# Side-chain swaps in an antibody Fv modelled against a Pseudomonas Arc family protein

Target, an Arc family DNA-binding protein from Pseudomonas (possibly one domain of it): MSDKKQQAAYPLRMPPSLREAVEQAAHESKRSVNAEIISRLELSLAAEQRLTEFISAERARELSDIVERNLPKKLRDAFQAEIYSAAQGGAGGVVVSGQYLGLDPDVEAHEAIMSDVVRELREAGYGADRFSFYEIDITFYPEEAAE

Starting antibody Fv: VH: EVKLHQSGAELVNPGASVKISCKAPGYHIRNLTIEWVKQRPGHGLEWIGEIQLGDGDTNYNEKFKDKATFTADTSSNTAYMQLSSLTSDDSAVYYCAKNSFAYWGQGTTVTVSS VL: DIELTQSPSSMYASLGERVTITCKASQDVGNQLNWFQQKPGKSPKTLIYHANDLRDGVPSRFSGSGSGQDYSLIISSLEFEDMGIYYCLQTHSDPYTFGGGTKLELK

Predicted complex (target, then binder):
Amino acid sequence: MSDKKQQAAYPLRMPPSLREAVEQAAHESKRSVNAEIISRLELSLAAEQRLTEFISAERARELSDIVERNLPKKLRDAFQAEIYSAAQGGAGGVVVSGQYLGLDPDVEAHEAIMSDVVRELREAGYGADRFSFYEIDITFYPEEAAE
Amino acid sequence: EVKLHQSGAELVNPGASVKISCKAPGYHIRNLTIEWVKQRPGHGLEWIGEIQLGDGDTNYNEKFKDKATFTADTSSNTAYMQLSSLTSDDSAVYYCAKNSFAYWGQGTTVTVSS
Amino acid sequence: DIELTQSPSSMYASLGERVTITCKASQDVGNQLNWFQQKPGKSPKTLIYHANDLRDGVPSRFSGSGSGQDYSLIISSLEFEDMGIYYCLQTHSDPYTFGGGTKLELK
Repeated sequence: MSDKKQQAAYPLRMPPSLREAVEQAAHESKRSVNAEIISRLELSLAAEQRLTEFISAERARELSDIVERNLPKKLRDAFQAEIYSAAQGGAGGVVVSGQYLGLDPDVEAHEAIMSDVVRELREAGYGADRFSFYEIDITFYPEEAAE
Repeated sequence: EVKLHQSGAELVNPGASVKISCKAPGYHIRNLTIEWVKQRPGHGLEWIGEIQLGDGDTNYNEKFKDKATFTADTSSNTAYMQLSSLTSDDSAVYYCAKNSFAYWGQGTTVTVSS
Repeated sequence: DIELTQSPSSMYASLGERVTITCKASQDVGNQLNWFQQKPGKSPKTLIYHANDLRDGVPSRFSGSGSGQDYSLIISSLEFEDMGIYYCLQTHSDPYTFGGGTKLELK
């Protein structure tokens, strides 16, 4: 028996704008265009199967692990976007929250992520006052910075 | 050093209204939320509600929804609370606070004369 | 509404004594519980957020513990400046609610 046969190719025509978007997504996810397409098709078909059966517990753990590994980048990107938006509006700071970004007080590792974010903000020259599990008061002009 | 500055004490007649201000000095902070709290001697502390500066989004304690009205002036980092139809039960010290109560204003005493 | 029950309502303690003040919530507040101190004629000063995280500038003799419905504020070695009234506050659910306070007096 042979379990090393390559999968048969299926010729697929994509509109140029769709191909470009998929190529960008694959680059950001650090995987091939083929792997990106397959992953998105699997998620789409699994959504239909959810109407008739549950995903396995093993598959759910795999998805959760992927989300957990990406959480630090997700938080930093979101907070950076809020900083840019506030600065472009002429504000001197912004209050940011990880509450709807997947940050969970019941997960011990998430505390360390937030502690790291605060340290990085302070290293970059911000005033950073974490005042709840989810929230940081980020100031662009730290008090007591006299020249 | 002072994170929130409130307007001064008020002596008012029953049935009148009063408007208390709460200013975060310095530059504008986006997404700043101001909390309002009532303290009467012997009655402890009661949360009145909150307002988010910027979008003006408000959330009232149901007990106070017909008593208090929150407004804000985002350009001056100032929140306002108006108390209406004042009675002797409204005589209290009113505090503002920010950042989930990490910082408190100095308090504003409202006295409703008899 | 979530009711917060503080114990004791008042107490006397000696300098250097370990002091424990408790706050029991009527339901799980997910560590969204703050502790603050108020001295007569002064505004509140928040000591602890998120059940056990010390605010900057608060002396290290203060600590918080607990989870779920049961929380404590601990002063490891009482100092004269620690006299006042201590409150807990939950921000887990609307309306936010305060404990009734614990008055701490020098013996």

The site centred on two stretches of the target that were largely strand, G92 to V95 and D129 to Y141, flanked by helices bearing S85, A86 and E111. On the Fv's heavy chain (HC), CDR-H1 ran along the first stretch and CDR-H3 met the second. The light chain (LC) reached the second stretch through CDR-L2 and the adjoining framework. Residues are numbered sequentially along each chain, with no antibody numbering scheme, and those without an HC or LC prefix belong to the target.

Every structure and binding effect described here was predicted by computation, and none was measured. Each design carried one swap and was compared with the incumbent, the best design up to that point.

## CDR-H3 and CDR-L1

HC S100N replaced a CDR-H3 serine that lay against the ring of target F131. With this swap, the predicted hold of the Fv on the target loosened, and the starting design remained the incumbent. No reliable pose emerged, so the asparagine's contacts were unknown. Its short, neutral amide may have been awkward to accommodate beside the ring, but that was conjecture.

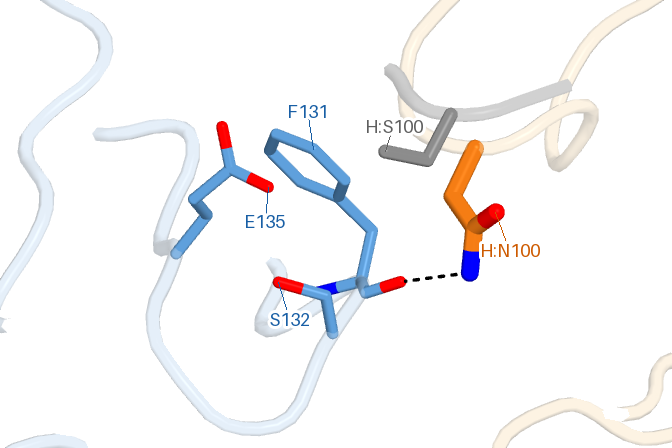
HC S100N near target F131, S132 and E135, with the old side chain in gray, the new one in orange and target residues in blue, as in the other close-ups. Here and below, any dashes link polar atoms that lie close in one sampled model; a bond that most other predictions lack is treated as absent in the text.

LC Q32E put a negative charge on a CDR-L1 position where glutamine had only grazed target Y134. The variant's computed affinity was about the same, and the swap was not kept. The glutamate made no lasting contact with the target, which suggested that the original touch had contributed little.

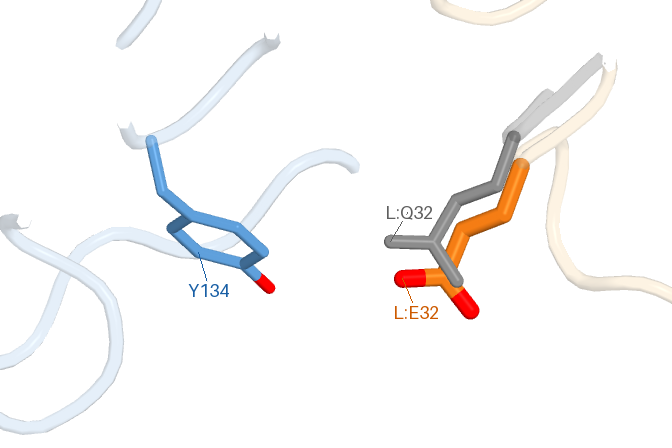
LC Q32E beside target Y134.

HC S100P returned to the serine resting on target F131. In the prediction, the incumbent was by far the better binder and stayed in place. The proline variant could not be positioned with confidence. Proline restricts backbone rotation and has no amide hydrogen to donate, so it may have distorted CDR-H3, where the neighbouring HC N99 also touched F131 and hydrogen-bonded to target D137.

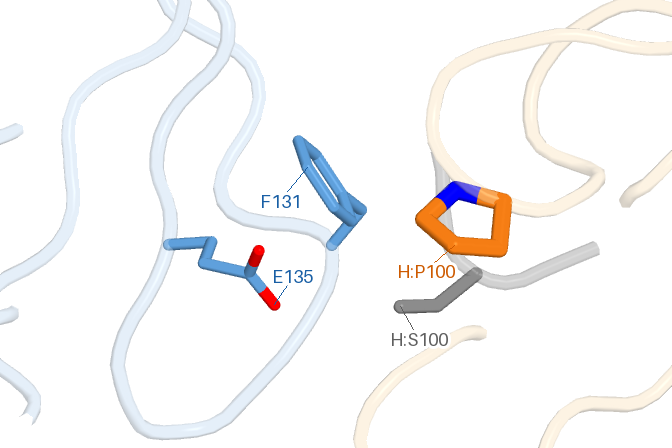
HC S100P with target F131 and E135.

HC Y103F removed the hydroxyl from a CDR-H3 tyrosine that was hydrogen-bonded to target D129. The swap weakened the modelled interaction and was set aside. The pose was too uncertain for new contacts to be assigned. Since phenylalanine retains the ring, the simplest inference was that the hydroxyl had mattered as a donor to the carboxylate.

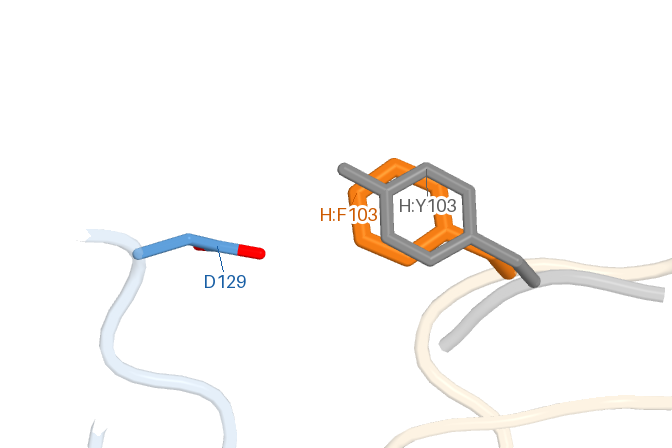
HC Y103F and target D129.

HC Y103I exchanged the same partner of target D129 for a branched aliphatic residue. The Fv's predicted grip slackened, leaving the incumbent unchanged. Once again there was no dependable pose. Both replacements lacked a side-chain donor, and their similar outcomes were consistent with the hydrogen bond being useful in the starting design.

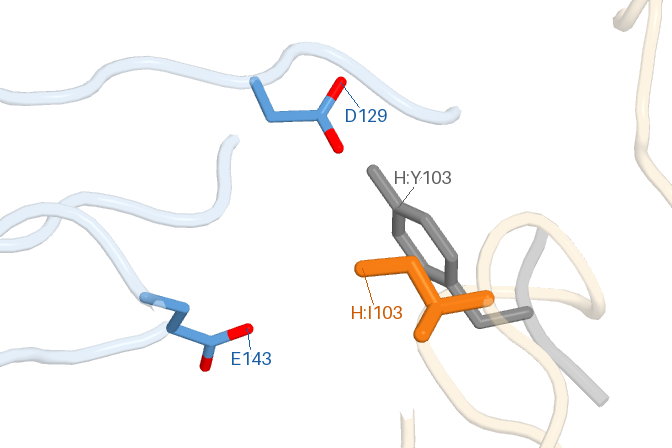
HC Y103I with target D129 and E143.

## CDR-H1 at target G92 to V95

HC Y27L altered a CDR-H1 tyrosine that rested against target G92 and Y141. Predicted affinity was maintained, and the incumbent kept its tyrosine. Leucine touched the same two residues. This contact therefore seemed to call for nonpolar bulk, with no particular need for an aromatic ring or a hydroxyl.

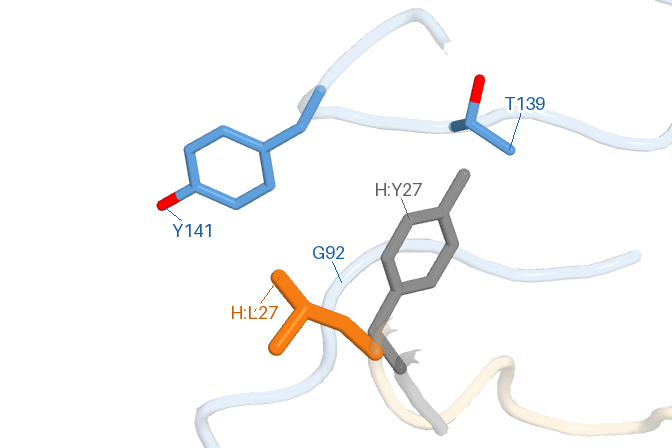
HC Y27L among target G92, T139 and Y141.

HC R30T shortened a well-connected residue. The arginine had hydrogen-bonded to both the side chain and the backbone of target S85 and lain across A86 and V94, while its main chain paired with those of G93 and V95. The resulting design was predicted to match the incumbent and did not replace it.

Threonine preserved only the main-chain bonds. Elsewhere, HC K98 gained a salt bridge to target D137, and HC Y103 settled against D129. The backbone pairing, which resembled that between adjacent β-strands, was probably the important part of this position, although the new contacts could also have offset a real loss.

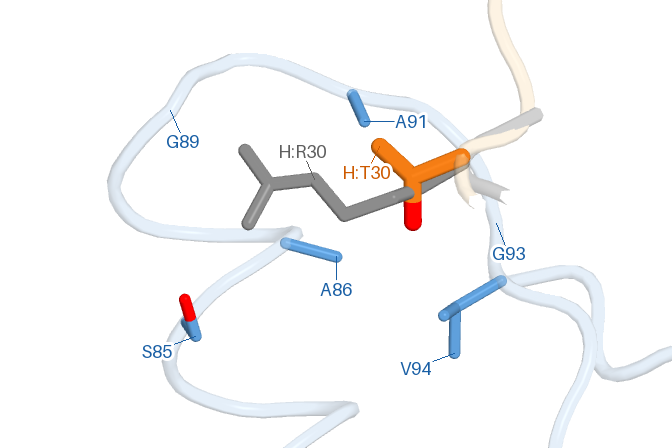
HC R30T with target S85, A86, G89, A91, G93 and V94.

## CDR-H3 and CDR-L2 near target F131 and E111

HC S100K placed a long, positively charged side chain where serine had touched target F131. The swap greatly strengthened the predicted interaction, and this design became the incumbent. Lysine kept the contact with F131 and added a salt bridge to target E135, while LC Y49 gained contact with target R130.

Lysine's methylene groups can lie along an aromatic ring while its terminal amine reaches a carboxylate beyond. Serine, asparagine and proline all lack that reach and charge. The position thus appeared to have room for a larger residue, provided that it was flexible and complemented the nearby acid.

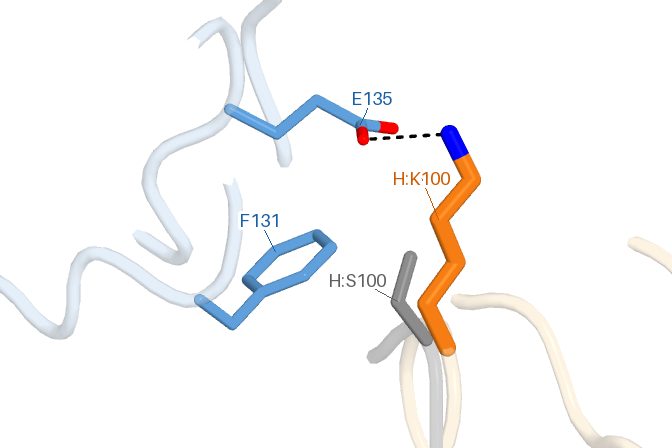
HC S100K with target F131 and E135.

LC D53K, made on the HC S100K background, reversed the charge of a CDR-L2 aspartate that sat close to the likewise negative target E111. With this swap, the modelled hold on the target tightened, and the design carrying both lysines took over as incumbent. LC K53 lay against E111 and formed a salt bridge with it. The gain probably came from exchanging a repulsion for an attraction, though without a neutral residue for comparison the two effects could not be separated.

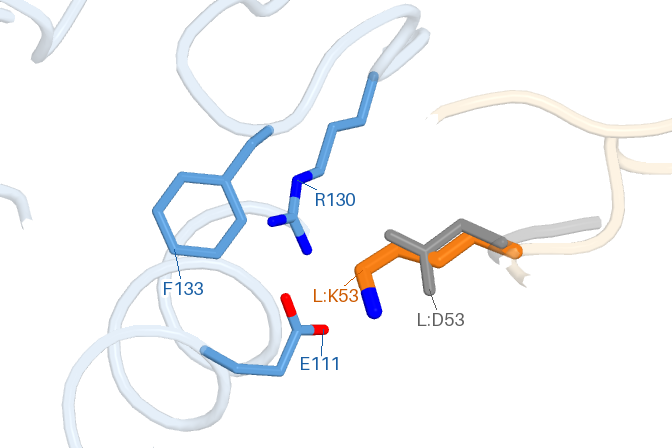
LC D53K with target E111, R130 and F133.

## CDR-H1 and the target backbone

HC N31V put a nonpolar residue in place of an asparagine that was hydrogen-bonded to the backbone of target V95. The variant's predicted affinity fell sharply, and the incumbent was retained. The Fv shifted on the target, valine found no stable contact, and HC I29 came away from target V94. A valine side chain cannot hydrogen-bond to a peptide group, so the asparagine had plausibly been securing this end of CDR-H1 and keeping its neighbours aligned.

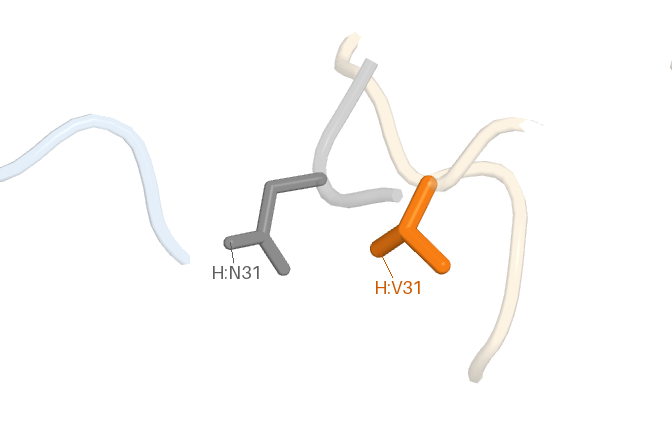
HC N31V, with the previous binder overlaid on the new pose and no target residue near enough to be drawn.

HC H28S reduced the size of a residue that had leaned on target A91 and made a main-chain hydrogen bond with G92. The incumbent was predicted to be the better binder, so the histidine stayed. In a shifted pose, serine contacted target A86 and V94 and paired its backbone with G93. HC G26 now bonded to the backbone of G92 and G93, and HC Y27 touched G93. Meanwhile HC I29 lost both G93 and V94, and HC R30 lost its bond to the S85 backbone.

The loop appeared to have slid along the target strand. Histidine's contact with A91 may have helped to fix the original register, and the new contacts evidently did not make up for those lost.

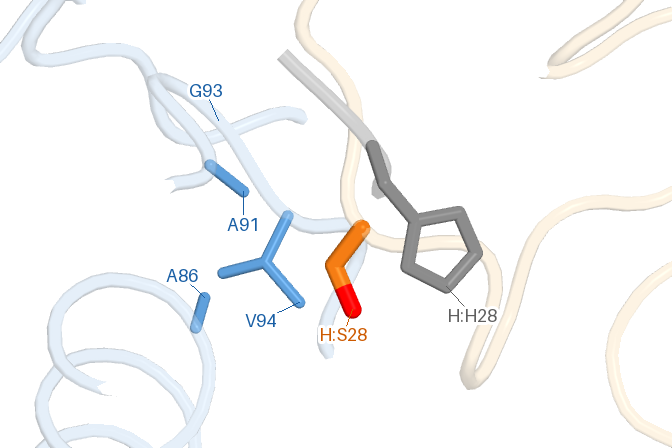
HC H28S with target A86, A91, G93 and V94, the previous binder overlaid on the new pose.

## CDR-L1, CDR-H2 and CDR-L3

LC N31K introduced a positive charge at a CDR-L1 asparagine that had no persistent contact with the target. The swap left the computed interaction essentially as it was and was not adopted. The lysine found no partner either. Added positive charge apparently helped only where a target carboxylate was within reach.

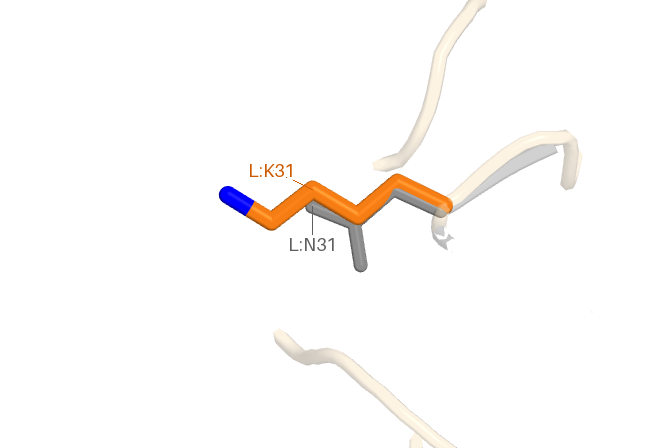
LC N31K, with no target residue close enough to be shown.

HC Q52N trimmed one methylene from a CDR-H2 glutamine that made no regular contact with the target. The predicted hold was unchanged, as was the incumbent. Asparagine also stayed clear of the target, so the length of this amide seemed to have little bearing on the interface.

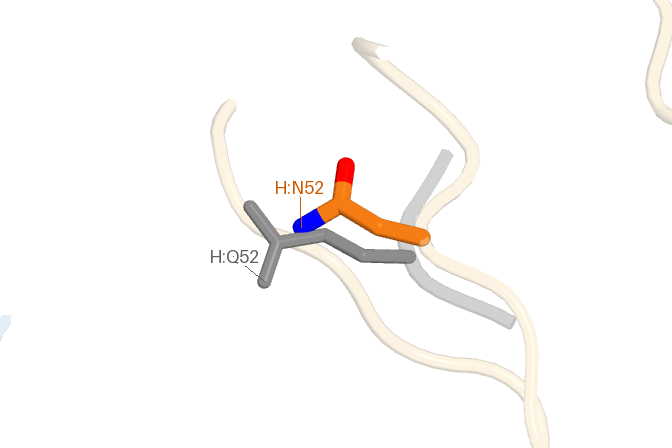
HC Q52N, with no target residue within drawing range.

LC H92Y enlarged a CDR-L3 histidine that had not engaged the target in any lasting way. Computed affinity remained about level, and the swap was not carried forward. Tyrosine formed no stable contact, presumably because even the larger ring had no target surface to settle on.

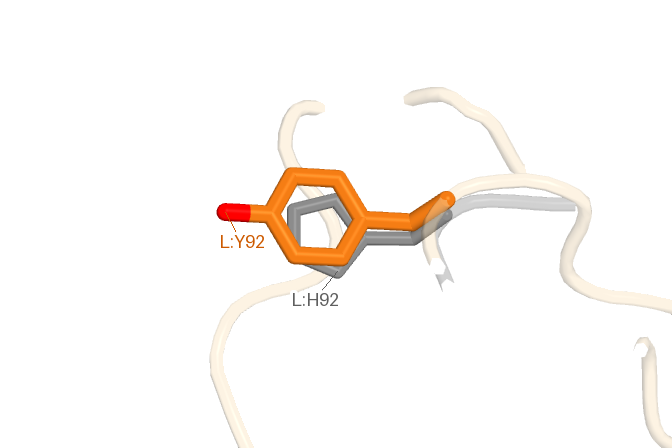
LC H92Y, with no target residue near enough to appear.

LC G30N added a side chain to a CDR-L1 glycine that had no consistent contact with the target. This design was predicted to bind about as well as the incumbent, which was kept. Asparagine brushed target P105 and D106, a touch that was probably too light to matter.

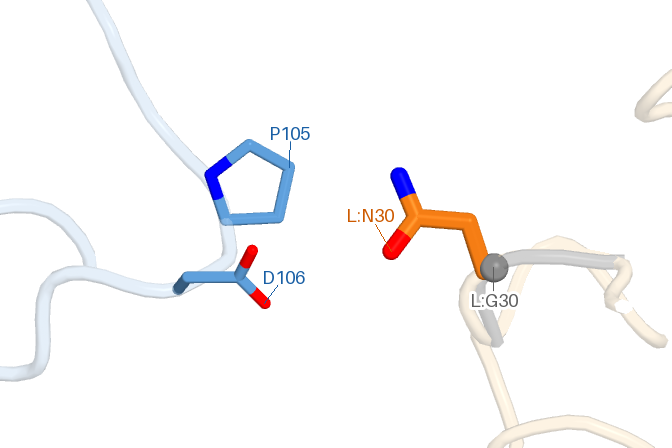
LC G30N near target P105 and D106.

## The resulting complex

The best design overall was HC S100K/LC D53K, with this sequence: VH: EVKLHQSGAELVNPGASVKISCKAPGYHIRNLTIEWVKQRPGHGLEWIGEIQLGDGDTNYNEKFKDKATFTADTSSNTAYMQLSSLTSDDSAVYYCAKNKFAYWGQGTTVTVSS VL: DIELTQSPSSMYASLGERVTITCKASQDVGNQLNWFQQKPGKSPKTLIYHANKLRDGVPSRFSGSGSGQDYSLIISSLEFEDMGIYYCLQTHSDPYTFGGGTKLELK

It was predicted to bind far better than the starting Fv, and its interface was modelled with moderate confidence. Besides the bridges made by the two new lysines, the model paired HC K98 with target D137, LC R55 with target D129, and LC D56 with target R122. The hydrogen bond from HC Y103 to target D129 was not among its contacts, so the evidence for that tyrosine applied to the starting design.

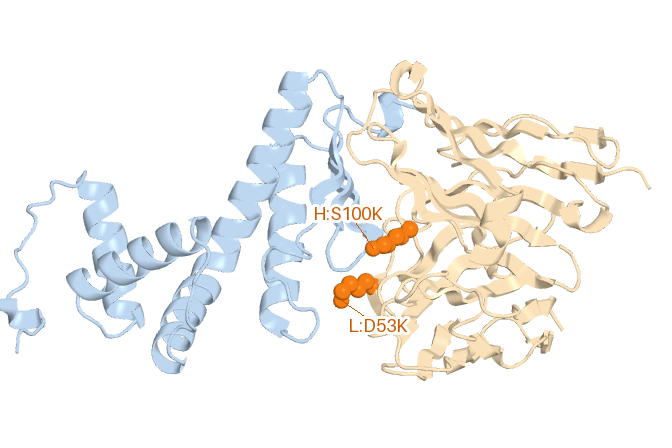
The whole final complex, with the target in pale blue, the Fv in pale orange and the side chains that differ from the start as orange spheres.

## What the target favored

The predictions favored long, positively charged side chains placed at specific target acids: lysine at HC 100, lying against F131 and reaching E135, and lysine at LC 53, facing E111. Around them, HC N99, HC A102, LC Y49 and LC H50 covered target R130 to F133, although these positions were never varied.

They also favored keeping CDR-H1 in register with target G92 to V95, with histidine at HC 28 and a hydrogen-bonding asparagine at HC 31. HC 27 accepted either tyrosine or leucine, and HC 30 either arginine or threonine, with the backbone pairing intact. At HC 103, tyrosine was preferred to residues without its hydroxyl.

The choices to avoid, by these predictions, were proline or asparagine at HC 100, an acid at LC 53, valine at HC 31 and serine at HC 28. The swaps tried at LC 30, 31, 32 and 92 and at HC 52, all on or beyond the rim of the interface, offered no predicted gain.